Nanobody substitutions against a Mesorhizobium inosine-5'-monophosphate dehydrogenase

The target was an inosine-5'-monophosphate dehydrogenase from an unclassified Mesorhizobium, and the sequence used may represent just one domain of the protein.

Target sequence: MQVQEIMSRRTELVGPNTTIRDAARKMRADNLGALPVGENDRLVGMVTDRDIVMRGVAEERSAGNTTVREVMSEHVYWCFDDADITDAAKIMAKHQVRRLPVINHDKRLVGVIALADLGRTDEEAAKIALEGVSEATDDPRR

The site centred on the target's loop stretch from E74 to F80, which includes the aromatic residues Y77, W78 and F80. Around it lay a helical surface (D87, K90, I91, K94 and H95), strand residues L43 to G45, and loop residues H105 and K107. The binder was a nanobody (VHH) of 114 residues.

Starting design: DVQLQESGGGLVQAGGSLRLSCAASGSLSGLNDLGWWRQAPGKEREFVARILGLVSTSLADSVKGRFTISIDSAENTLALQMNRLKPEDTAVYYCFAGNIRDYWGQGTQVTVSS

Folding the sequences together gives this model.
Amino acid sequence: MQVQEIMSRRTELVGPNTTIRDAARKMRADNLGALPVGENDRLVGMVTDRDIVMRGVAEERSAGNTTVREVMSEHVYWCFDDADITDAAKIMAKHQVRRLPVINHDKRLVGVIALADLGRTDEEAAKIALEGVSEATDDPRR
Amino acid sequence: DVQLQESGGGLVQAGGSLRLSCAASGSLSGLNDLGWWRQAPGKEREFVARILGLVSTSLADSVKGRFTISIDSAENTLALQMNRLKPEDTAVYYCFAGNIRDYWGQGTQVTVSS
């Protein structure tokens, strides 16, 4: 079963010039702790509520004037749309993420796959991802 | 920025084996797409193998069962083990590492004689 068969095609994302205030509002509205950062349909980073706190608020930066690009991470884990869903589950487990951006082979952002999507469709893939996320909490530096 | 350096290419008889290695100047663990591509004379560059997210491997159909891709995080190297080589495998092999930015090695020649 391929990722593109179960992924959400409506991506919850922000642009790199979005303010951290607006990004935080979108996180609150969508009940998400992380958003992909897209530019011209390409993935350029990931921004988390932790990024906003640690690189924005802790640095005394203005929420209305500081952009997502200034606080985001360019270290982003993602998967291909034609990948097997168990591969997505393994990436979630390895890197302790519950959502992955999905790109196609033209490097365009085409969706998001979440742990909940696996839980609805493939019990083994969901188990792999969930157990990996749970086990990694033994490292307090993460 | 990451600089990539391939090694292990050369001339080998059909049926033989080679192991390509790619050393990186920066950490490979922060790069989501690690792999090997190849380009034969007069052909477009084609995908050979990748490791996505350090855990998900895939190979081109033409090399499945013969090639194995691996990463040594401690040595910060990406490897391609090539077994049962065929003349059709003759190409320049490129190490690839990417996430938001893509990094390519300069390539190493693999020549398989009949």

Residues are numbered sequentially along each chain, without an antibody numbering scheme. Every structure and binding outcome here was computed, and none came from measurement. All substitutions were in the binder, and each mutant was built on and compared with the baseline, the best design up to that point.

1. S56A in CDR2 and I100L in CDR3 together were predicted to be advantageous. The binder's S56 had hydrogen-bonded to the target's D87, and alanine stayed against that residue without the bond. I100 had rested on the target's L43, V44 and E74, whereas leucine settled on V44, and the binder's N99 lost a hydrogen bond to the target's V76 backbone. These losses did not explain the gain, and neither substitution could be credited alone. Both entered the baseline.

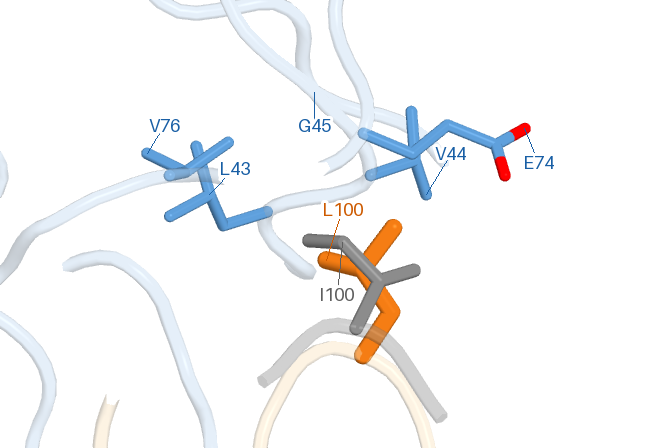
I100L beside target L43, V44, E74 and V76, with the old side chain gray, the new one orange and target residues blue. In every panel, a dashed line is a polar contact in that particular model; only those that persist from model to model count as bonds in the text.

2. With G30T in CDR1 and L54H in CDR2, predicted binding was stronger. Threonine kept glycine's backbone hydrogen bond to the target's H75 and added packing against it. Histidine gave up leucine's contact with the target's H95 and only grazed K94. The added packing may have helped, as may a more polar residue at the interface edge, but their effects were not separated. Both were carried forward.

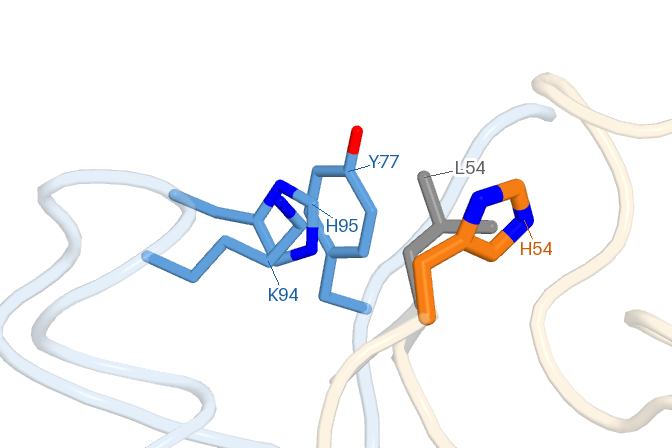
L54H with target Y77, K94 and H95.

3. T30D in CDR1 was predicted to be tolerated, with little change either way. Aspartate still lay against the target's H75 but lost the backbone hydrogen bond to it. That bond therefore seemed dispensable, at least with aspartate present, and the negative charge brought no evident benefit. The baseline kept T30.

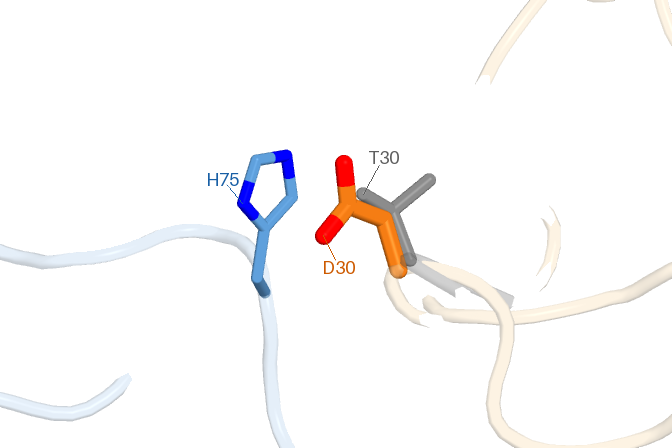
T30D next to target H75.

4. Combining L28I in CDR1 with R101D in CDR3 gave weaker predicted binding. Neither original residue had a steady contact with the target. I28 had none either, and D101 merely brushed the target's R42, so the contacts offered no explanation. Branching closer to the backbone at 28 or reversing the charge at 101 might have disturbed the binder's loops. Neither substitution was kept.

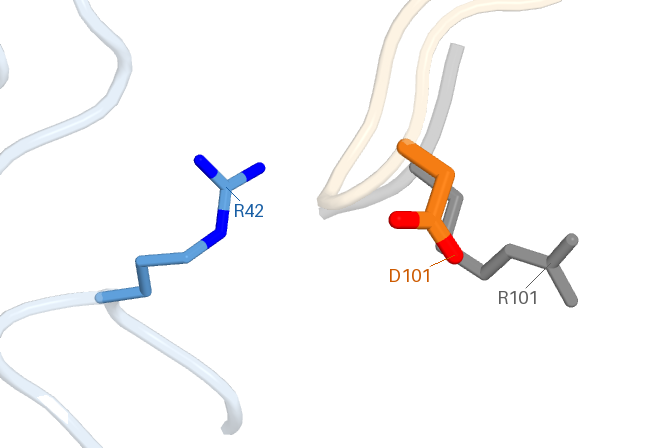
R101D near target R42.

5. D33Q in CDR1 with R50E in CDR2 was predicted to be damaging. Glutamine lay against the target's W78 and F80, as aspartate had in this baseline. The binder's R50 had packed on F80, but glutamate scarcely reached it. Arginine's long chain and flat, positively charged tip suit an aromatic ring, so losing them was a plausible cause, although D33Q may have contributed. The pair was dropped.

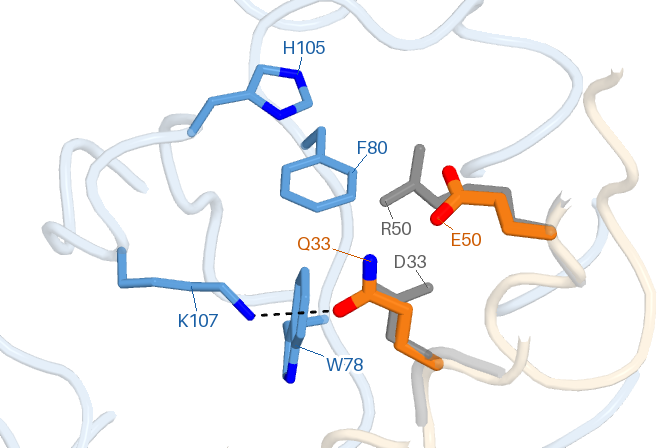
D33Q and R50E with target W78, F80, H105 and K107.

6. Predicted binding was much weaker with D33S in CDR1 and D102Y in CDR3. Serine lost aspartate's contact with the target's F80 and hardly touched W78. Tyrosine lay against the target's K107, replacing a salt bridge with packing. Elsewhere, the binder's N99 lost a hydrogen bond to W78, while L100 gained contact with the target's V76. Thinner coverage of the aromatic patch may have been costly, but its share could not be separated from that of D102Y. The baseline stood.

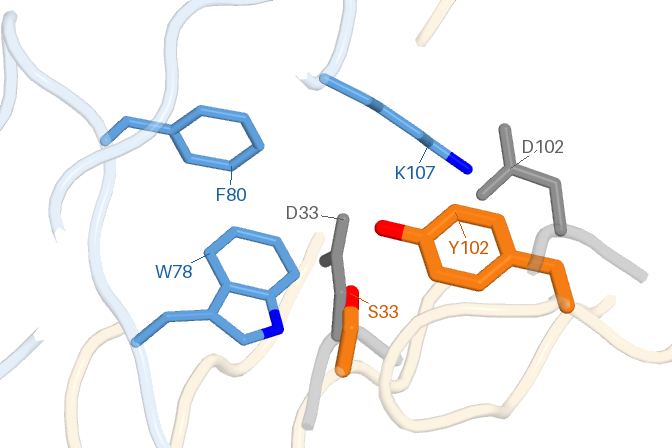
D33S and D102Y with target W78, F80 and K107.

7. L52I and G53F, neighbours in CDR2, were predicted to be severely damaging. The binder's L52 had nestled among the target's W78, C79, F80 and I91, and the G53 backbone had hydrogen-bonded to H95. The mutant could not be placed reliably, so its contacts were unknown. Isoleucine branches earlier than leucine and may have fitted the hydrophobic patch poorly, while phenylalanine may have crowded a turn that relied on glycine. Both were discarded.

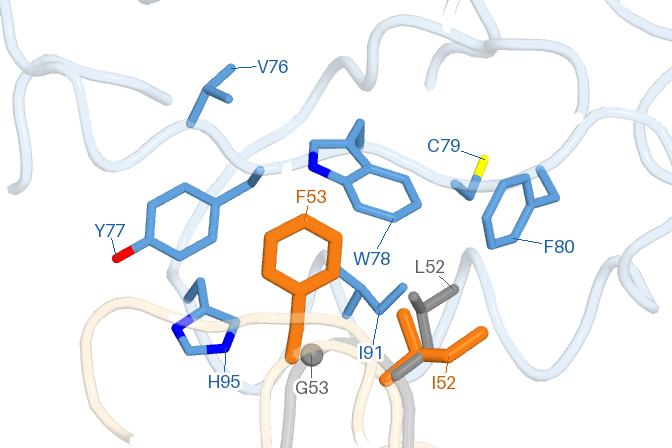
L52I and G53F with target W78, C79, F80, I91 and H95.

8. N32H in CDR1, made alone, was predicted to be advantageous. Like asparagine, histidine packed against the target's Y77 and W78 and hydrogen-bonded to the W78 backbone. Its ring probably offered these aromatic residues a broader surface while preserving the polar link. Elsewhere, the binder's A56 gained contact with the target's I91, and N99 lost a hydrogen bond to W78. H32 joined the baseline.

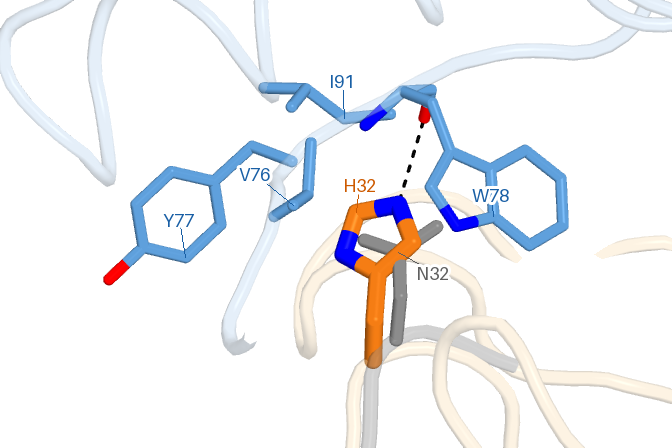
N32H with target V76, Y77, W78 and I91.

9. H32I in CDR1 together with G53L in CDR2 left predicted binding far weaker. No dependable pose emerged to compare with the baseline, where H32 engaged the target's Y77 and W78 and G53 bonded to H95. Isoleucine's side chain cannot form hydrogen bonds, and leucine put bulk where glycine had none. Both mutants that enlarged G53 lost a reliable pose, suggesting a need for glycine, but each carried a second substitution. This pair was not retained.

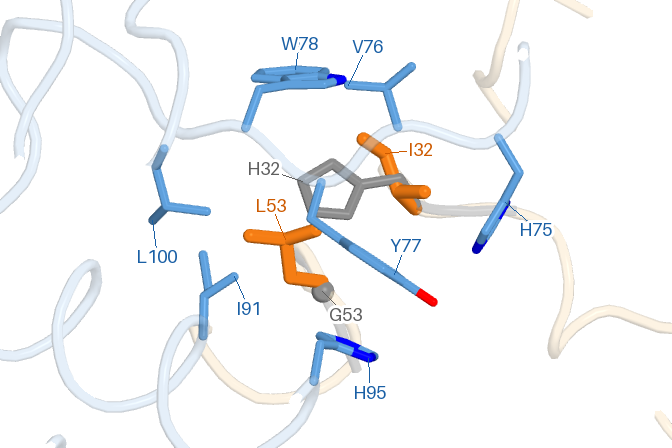
H32I and G53L, laid onto the earlier design's pose, with target Y77, W78, I91 and H95.

10. For N99Y in CDR3, predicted binding was weaker. In this baseline, asparagine hydrogen-bonded to the target's H75 and the V76 backbone, and reached W78 through its own backbone. Tyrosine kept the packing on H75 and V76 and extended it to E74, but exchanged those bonds for one to the E74 backbone. The binder's L100 also lost a contact it had by then made with the target's L43. A compact amide apparently fitted this loop better than a large ring, and N99 stayed.

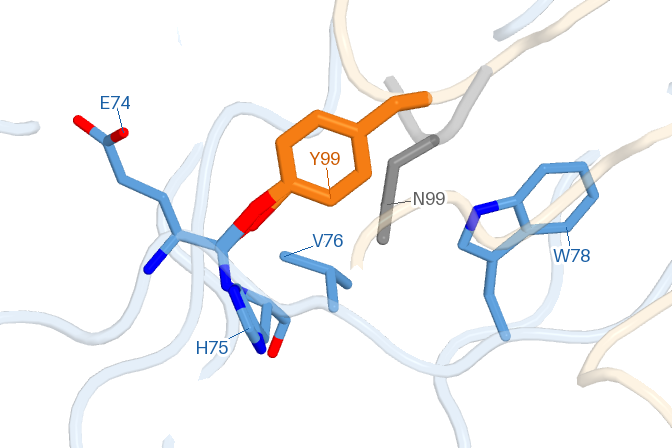
N99Y with target E74, H75, V76 and W78.

11. R50Q in CDR2 was predicted to be highly damaging on its own. Glutamine, shorter and uncharged, made only glancing contact with the target's F80, where arginine had packed. This supported a role for arginine's reach and possibly a cation–π attraction. The contacts did not explain why the penalty exceeded that of D33Q with R50E, which was tested on an earlier baseline. R50 was retained.

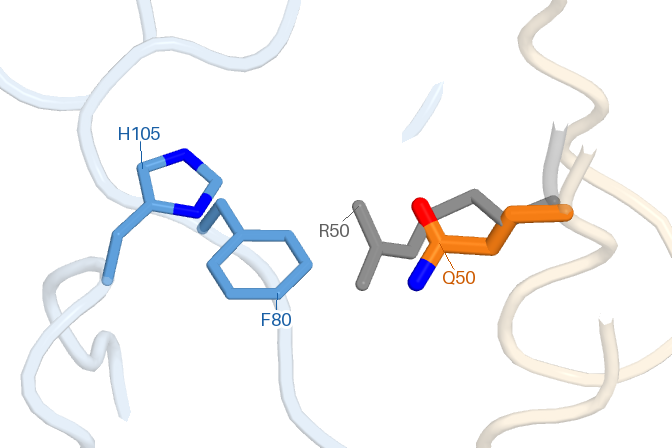
R50Q with target F80 and H105.

12. Pairing L52F in CDR2 with N99R in CDR3 sharply weakened predicted binding. The mutant had no trustworthy placement on the target. Phenylalanine may have been too large for leucine's seat among the target's W78, C79, F80 and I91, and arginine too long for asparagine's hydrogen bonds around H75 and V76. Either could have been responsible, and neither was adopted.

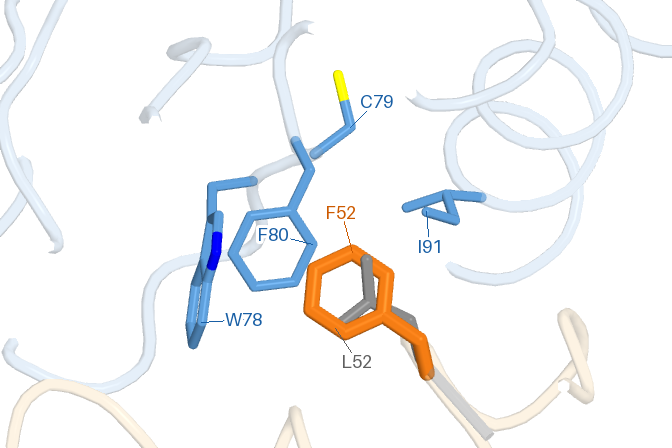
L52F with target W78, C79, F80 and I91.

13. V55W and A56V in CDR2 were predicted to be damaging. Tryptophan kept V55's contacts with the target's K90 and K94 but lost I91. The new valine at 56 added K90 to alanine's contacts with D87 and I91. The binder's H54 gained packing and a hydrogen bond with the target's H95, while L52 slipped off C79. The extra bulk may have shifted CDR2 on the helix, at a cost that the new contacts did not repay. The baseline was unchanged.

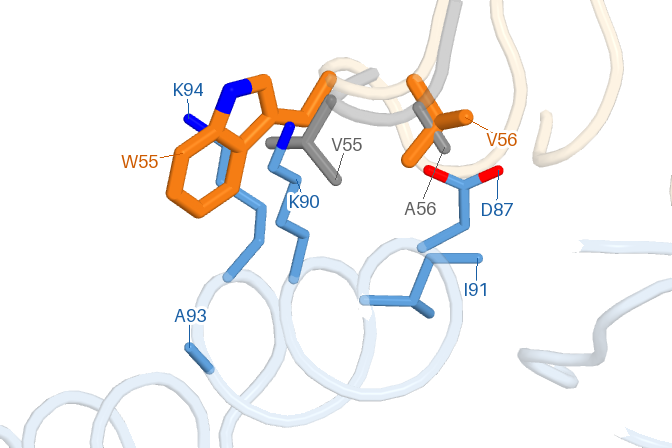
V55W and A56V with target D87, K90, I91 and K94.

14. With D33G alone in CDR1, predicted binding fell steeply. Aspartate had rested against the target's W78, and glycine made no steady contact. Removing the side chain probably uncovered part of that ring and may also have loosened the loop. This fitted the result with serine, which barely reached W78, although the mutant containing glutamine had kept the contact and still fared poorly. D33 remained.

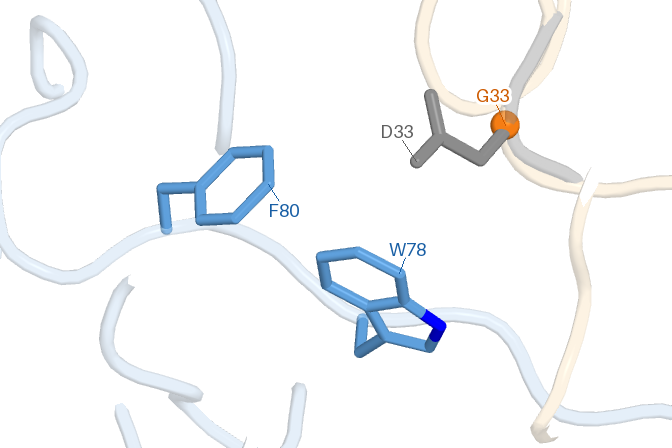
D33G with target W78 and F80.

15. L31K in CDR1 combined with L52Y in CDR2 was predicted to be very damaging. Neither residue at 31 held a steady target contact. Tyrosine kept L52's packing on the target's C79, F80 and I91 but lost W78, and the binder's A56 came away from I91. A new salt bridge from the binder's D33 to K107 and a hydrogen bond from N99 to W78 did not compensate. Leucine's shape again seemed important, though lysine could have disturbed CDR1 indirectly. Both were rejected.

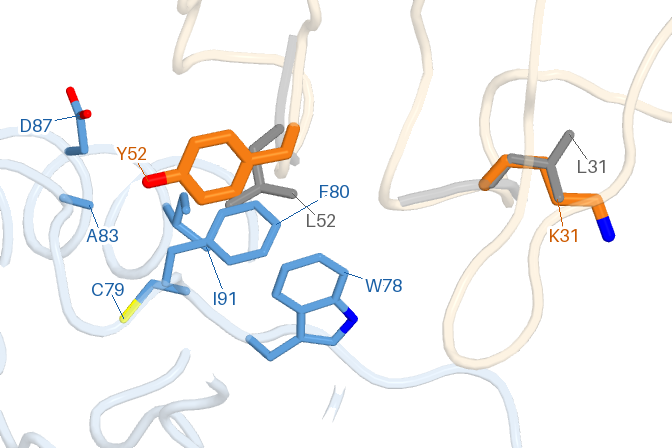
L31K and L52Y with target W78, C79, F80 and I91.

16. T30S in CDR1 left predicted binding about the same. Serine preserved the backbone hydrogen bond to the target's H75, which was threonine's only steady contact in this baseline, and the binder's N99 regained a hydrogen bond to W78. Together with T30D, this suggested that the position accepted various small polar residues. With no gain, T30 was kept.

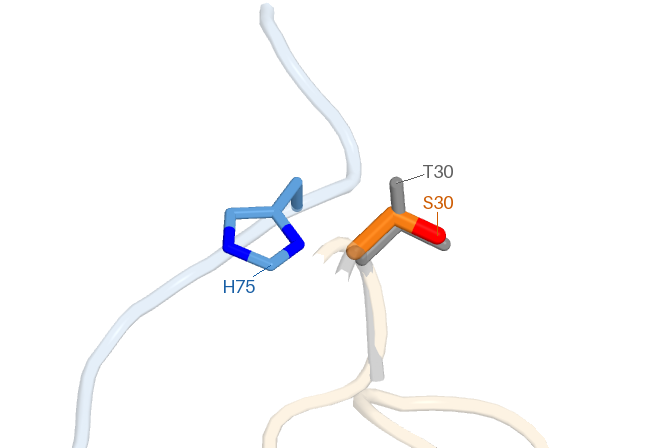
T30S next to target H75.

17. D102S in CDR3 was predicted to be tolerated, bringing no appreciable change. The salt bridge to the target's K107 became a hydrogen bond from serine, so a negative charge appeared unnecessary here. Loss of that charge was thus unlikely to explain the large penalty of D33S with D102Y, although tyrosine's bulk remained a possible factor. The baseline kept D102.

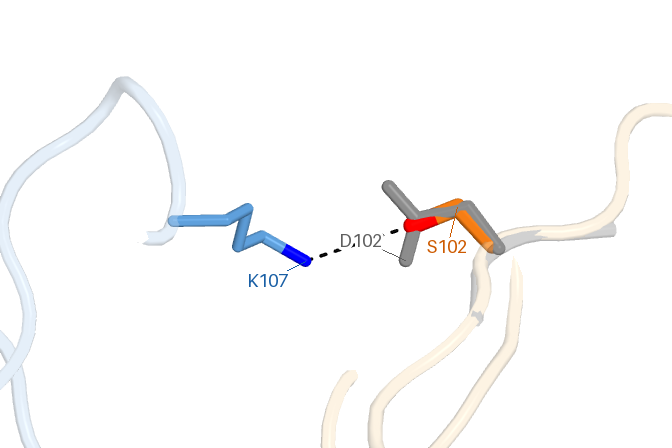
D102S next to target K107.

The best design overall came from mutant 8 and carried G30T, N32H, L54H, S56A and I100L. Its predicted binding was far stronger than that of the starting design, though confidence in the modelled interface was only moderate.

Final design: DVQLQESGGGLVQAGGSLRLSCAASGSLSTLHDLGWWRQAPGKEREFVARILGHVATSLADSVKGRFTISIDSAENTLALQMNRLKPEDTAVYYCFAGNLRDYWGQGTQVTVSS

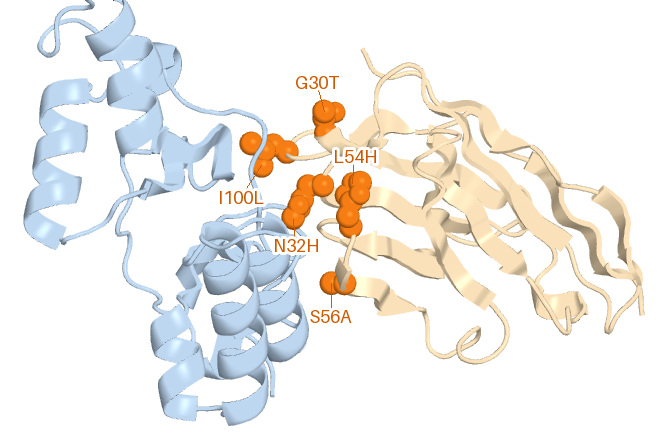
The final complex, with the target pale blue, the binder pale orange and side chains that differ from the start as orange spheres.

The predictions favored close coverage of the target's aromatic stretch. On the binder, that meant histidine at 32 to pack on Y77 and W78 while bonding to the backbone, aspartate at 33 against W78, and a long, positive arginine at 50 over F80. Single substitutions supported each choice. Leucine at 52, filling the patch formed by W78, C79, F80 and I91, and glycine at 53 beside H95 were also favored, though only paired substitutions tested them.

Around this core, the predictions favored a compact, hydrogen-bonding asparagine at 99 for the target's H75 and V76. The best design also placed small hydrophobic residues at 55 and 56 against the helix, and leucine at 100 on L43 and V44. Positions 30 and 102 accepted the small polar replacements tried. The changes to avoid, on these predictions, were shrinking D33 or R50, reshaping L52, and adding bulk at 53, 55, 56 or 99, even where it created new contacts.